# Substitutions in a nanobody designed against a DUF952 protein

The target is a DUF952-domain-containing protein from Dothideomycetes.

Target sequence: MPPTPPPTHLYKILPTAPPSPLPPTLPLSDLDKSDGFIHLSTASQVPGTAARFFADSAELWLLKIRLDAVHGGVDGGEVKWEAVEIEGEVVEFPHLFGGEGLGVGNVEEVVRVERGMGWGGLRVE

Starting nanobody, numbered sequentially along the chain: QVQLQESGGGLVQPGGSLRLSCAASGFTISDYNISWVRQAPGEGREWVSYIKPKGGPKYYADSVKGRFTIARDNVKNTLYLLMDSLKSDDTAVYYCARLDGGGARSVVNSENAVWGQGTQVTVSS

Modelled complex:
């Protein structure tokens, strides 16, 4: 079930720096290609996602994205909140389907973050 | 030769439970995204659930989340769909399917997927 109220922003986690300046459409990650949607996270989900799936990365880049820039926009994108079962726990994650993907037109900010002592301590605003 | 073979369908009352099996031969089931897809009479195919390679997450369609569980037995090379709280809307032929190189839910439209023969589930009062 989606959060109530829905967040104003979502985040895409990248293990390598995106091009600067951002292109109109960023290439899909292998994970996004394999699943058929763009994996996004809420601010509160970023630390856990980084720790679970990006543990070996010393730094990450977060693409900060307004929900209303990717959901229901003119490019036909839709954010669906889908149940994902990971190691016996079910968590609802935002997944972006369709549209033109992420790029200069819908990414509000690129934030570089460092693992430090571990991703679990990361604060995302 | 790569094959998938479903079994375990049948007639059940609303609120009942069933376990579907999908036996794989000719490949190691834990190395692939494997999906459950269903098709009700006169309807198009509907993606139900998929499981990523070993150690990966499981995904569920909104229509079945909380009621269905996808599971894999790597020793038996078999995928399962555990269905609880069945409703008349769950009446369909259930297929397991493998799609190489594409999104797991895109399997519903793909000519390149490996499909089983299907197993009929009927939920009737």

Every structure and effect on binding described here is a computational prediction, not a measurement.

## Round 1: K58Y and G103S

Binder K58, in CDR2, lies against target E85, forming a salt bridge and a backbone hydrogen bond. Binder G103, in CDR3, only grazes target K33 through G36. What the pair does is reduce predicted binding.

The variant has no reliably modelled position on the target. Losing the salt bridge is a plausible cause, although the two substitutions cannot be separated.

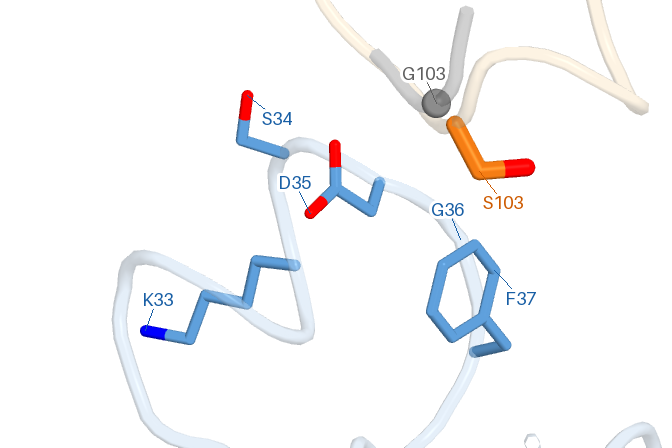
G103S overlaid on the baseline pose near target K33 through F37, with the old residue gray, the new one orange and target residues blue. Here and below, any dashes link polar atoms that lie close in one sampled model; some don't hold up in repeat predictions, and the text doesn't count them.

## Round 2: P57F

Binder P57, in CDR2, rests on the hydrophobic strand residues V84 and I86 of the target. Engineered into the baseline, P57F loosens predicted binding.

The new contacts are uncertain. Phenylalanine may be too bulky here, or the loop may depend on proline's restricted backbone.

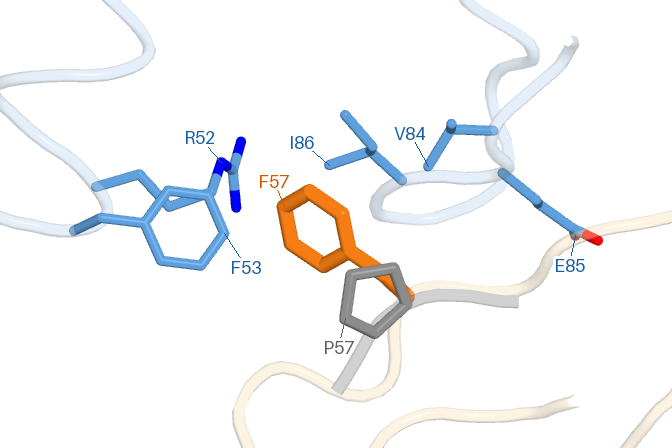
P57F with target R52, F53, V84, E85 and I86.

## Round 3: N33V and A104L

Binder N33 in CDR1 and A104 in CDR3 both hydrogen-bond to target S34, the alanine through its backbone. The predicted binding verdict for the pair: worsened.

No dependable pose emerges. Valine lacks asparagine's hydrogen-bonding amide, and leucine may crowd the backbone contact, so either could be responsible.

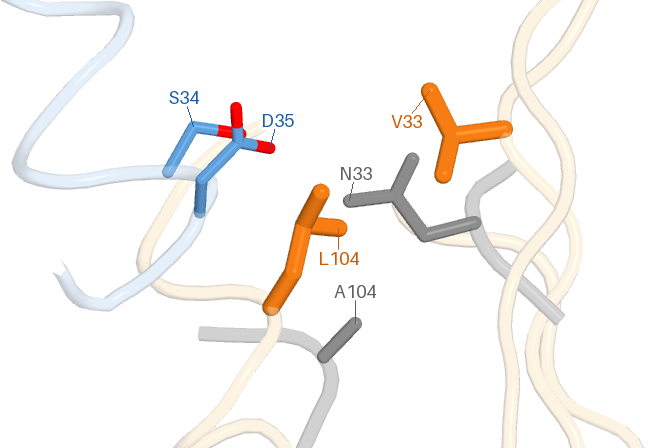
A104L and N33V with target S34 and D35.

## Round 4: K52F

Binder K52, in CDR2, forms a salt bridge with D35 on a target helix. The effect of K52F is to reduce predicted binding.

The variant's placement is unresolved. An uncharged ring probably leaves the target carboxylate without a compensating charge.

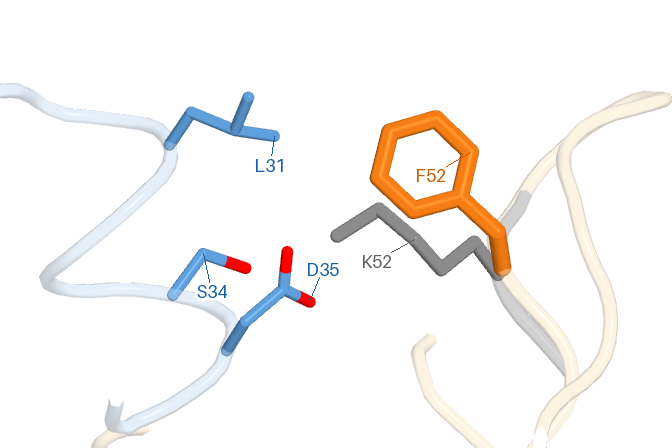
K52F overlaid on the baseline pose near target L31, S34 and D35.

## Round 5: Y50I and R105S

Binder Y50, in CDR2, hydrogen-bonds to target D35. Binder R105, in CDR3, lies against target F37 and F97 and pairs with the charge of target E82. Introduced together, the substitutions loosen predicted binding.

The modelled complex is unreliable. Isoleucine has no hydroxyl and serine lacks arginine's reach and charge, so both losses may contribute.

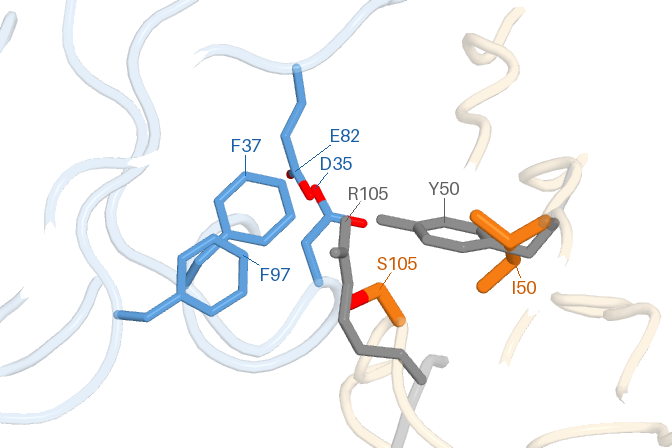
R105S and Y50I overlaid on the baseline pose near target D35, F37, E82 and F97.

## Round 6: K52N

K52N puts a short, neutral amide in place of the binder lysine that pairs with target D35. The verdict on predicted binding: worsened.

No contacts can be assigned with confidence. Since both polar and aromatic replacements fall short, lysine's charge and length appear to matter.

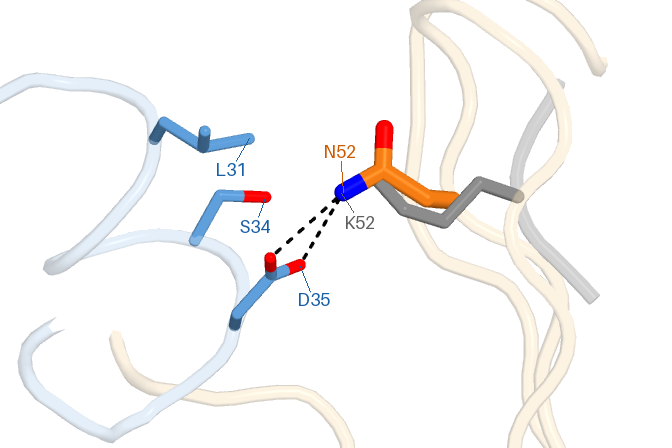
K52N with target L31, S34 and D35.

## Round 7: K58E

K58E reverses the charge of the binder lysine that forms a salt bridge with target E85. What it does is weaken predicted binding.

The pose is uncertain. Glutamate could still make the backbone hydrogen bond, so the likely problem is repulsion replacing attraction. The starting design remains the baseline.

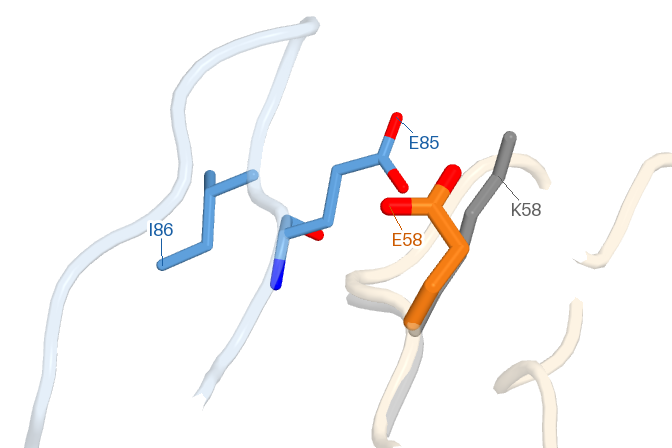
K58E overlaid on the baseline pose near target E85 and I86.

## Round 8: G103P

Binder G103 makes only glancing contact with target K33 through G36. Engineered into the baseline, G103P greatly tightens predicted binding and is carried forward.

The proline sits against target G36, and binder K52 gains a hydrogen bond to target S34. Exchanging flexible glycine for a ring probably holds CDR3 in a shape that suits this surface.

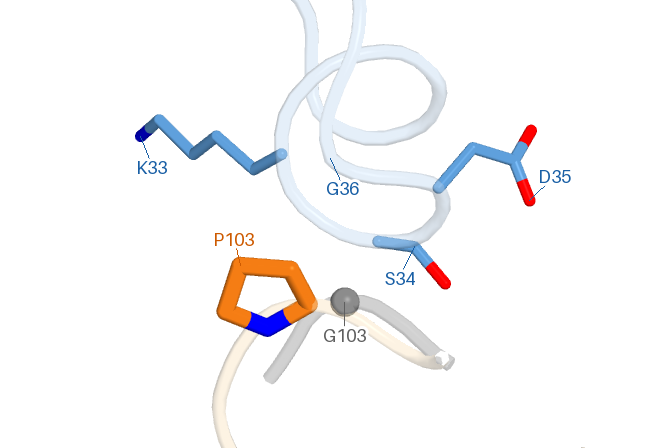
G103P with target K33, S34, D35 and G36.

## Round 9: P57I

In the new baseline, binder P57 contacts target F53, V84 and I86. The predicted binding verdict for P57I: worsened.

Isoleucine still touches target F53 and I86 but loses V84, and the hydrogen bond from binder K52 to target S34 disappears. Together with P57F, this suggests that hydrophobicity cannot replace proline's compact shape and backbone constraint.

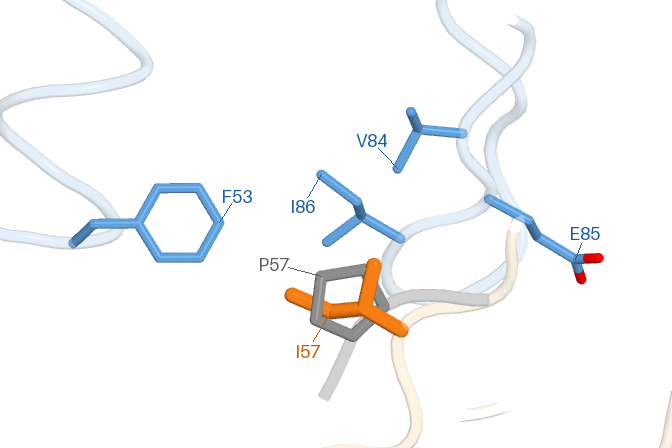
P57I with target F53, V84, E85 and I86.

## Round 10: Y50P

Y50P replaces the binder tyrosine that hydrogen-bonds to target D35. Its effect is to reduce predicted binding sharply.

The variant adopts no trustworthy pose. Proline cannot supply the hydroxyl and may also distort the local backbone.

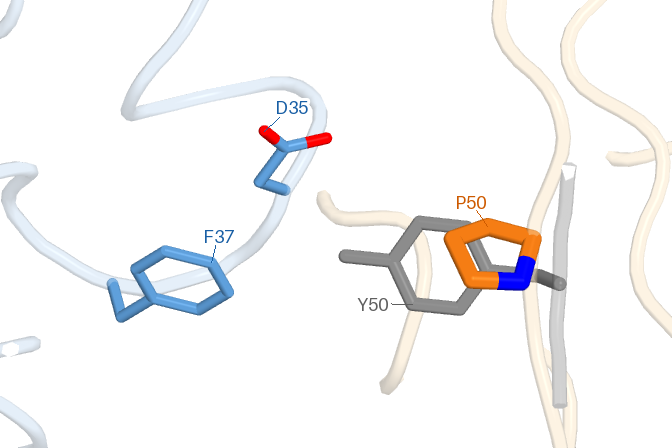
Y50P with target D35 and F37.

## Round 11: Y50V

Y50V exchanges the same partner of target D35 for a small, branched side chain. Built into the baseline, it greatly loosens predicted binding.

The contacts are again undetermined. Valine is easier on a backbone than proline, so the shared problem is probably the loss of tyrosine's ring and hydroxyl, which Y50I also removes.

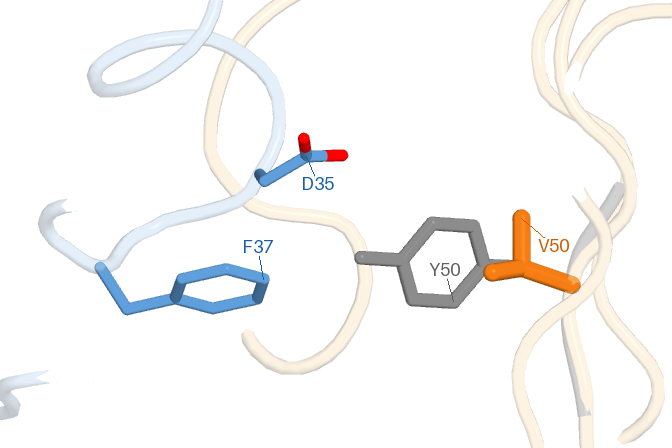
Y50V overlaid on the baseline pose near target D35 and F37.

## Round 12: R105K

R105K keeps a positive charge at the binder position that meets target E82, F37 and F97. The verdict on predicted binding: much worse.

The lysine cannot be placed reliably. Charge alone seems insufficient, perhaps because arginine's flat guanidinium group can lie against aromatic rings while engaging a carboxylate.

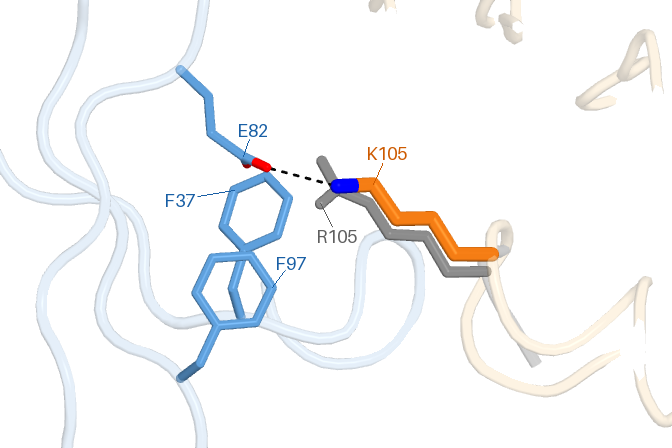
R105K with target F37, E82 and F97.

## Round 13: K52N and R105S

Binder K52 now engages target S34 and D35, while binder R105 contacts target E82, F37 and F97. What the two substitutions do is cut predicted binding steeply.

No credible arrangement results. The likely cause is the removal of salt bridges from both CDR2 and CDR3, although each one's share is unknown.

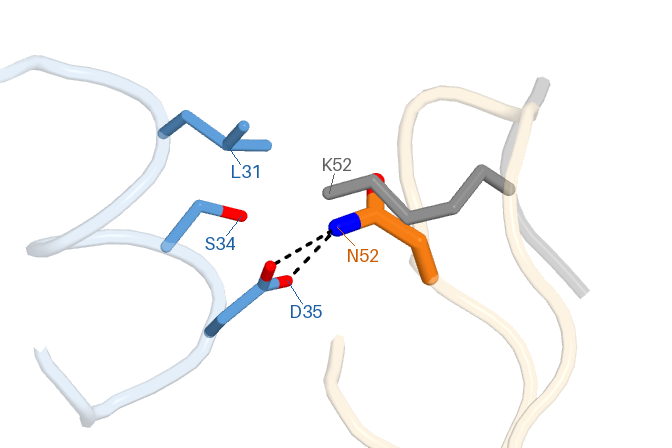
K52N with target L31, S34 and D35.

## Round 14: I29L and A104V

Binder I29, in CDR1, has no persistent contact with the target, and binder A104 shares a backbone hydrogen bond with target S34. Engineered into the baseline, the pair greatly tightens predicted binding, and both substitutions are kept.

Binder L29 likewise makes no lasting contact, and V104 retains the same hydrogen bond, so the contacts do not explain the gain. Better internal packing or a steadier loop is possible, but neither substitution can be credited alone.

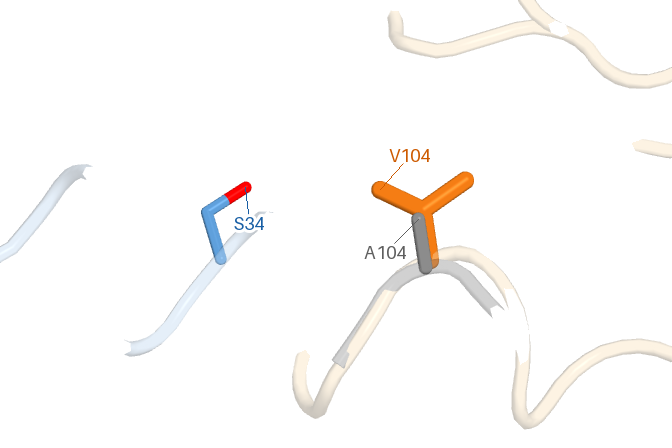
A104V with target S34.

## Round 15: Y59E

Binder Y59, in CDR2, nestles against target F37, H39, V84 and H95. The predicted binding verdict for Y59E: much worse, so the baseline stands.

The variant has no well-defined pose. A charged carboxylate is probably a poor replacement for a broad ring among these aromatic and nonpolar side chains.

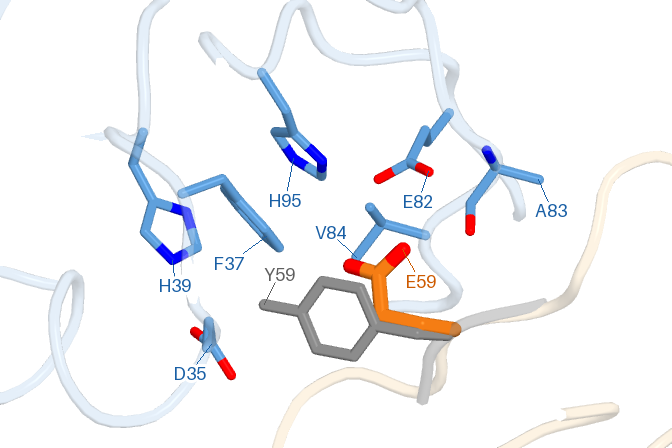
Y59E overlaid on the baseline pose near target residues including F37, H39, V84 and H95.

## The resulting design

The best design carries I29L, G103P and A104V. It has a confidently modelled interface and is predicted to bind far better than the starting nanobody.

Final sequence: QVQLQESGGGLVQPGGSLRLSCAASGFTLSDYNISWVRQAPGEGREWVSYIKPKGGPKYYADSVKGRFTIARDNVKNTLYLLMDSLKSDDTAVYYCARLDGGPVRSVVNSENAVWGQGTQVTVSS

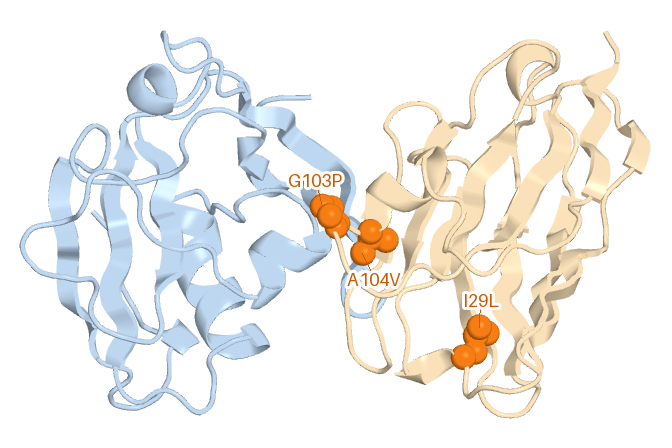
The whole final complex, with the target pale blue, the binder pale orange and the side chains of I29L, G103P and A104V as orange spheres.

## What the predictions favor

The predictions favor a binder that complements the target's acidic residues: lysine at binder position 52 and tyrosine at 50 for target D35, lysine at 58 for target E85, and arginine at 105 for target E82. In the framework, binder Y60 hydrogen-bonds to target A83 and E85, and binder K65 pairs with target E92, although neither position is varied here.

The target's nonpolar surfaces appear best served by compact P57 and aromatic Y59 in the binder. In CDR3, the predictions favor a rigid proline at 103 against target G36. Binder V104 and L29 are supported only as a pair.

The changes to avoid in the binder are removing or reversing the salt-bridging charges, exchanging R105 for lysine, replacing Y50 with smaller nonpolar residues, putting larger hydrophobic residues at 57, and placing an acid at 59.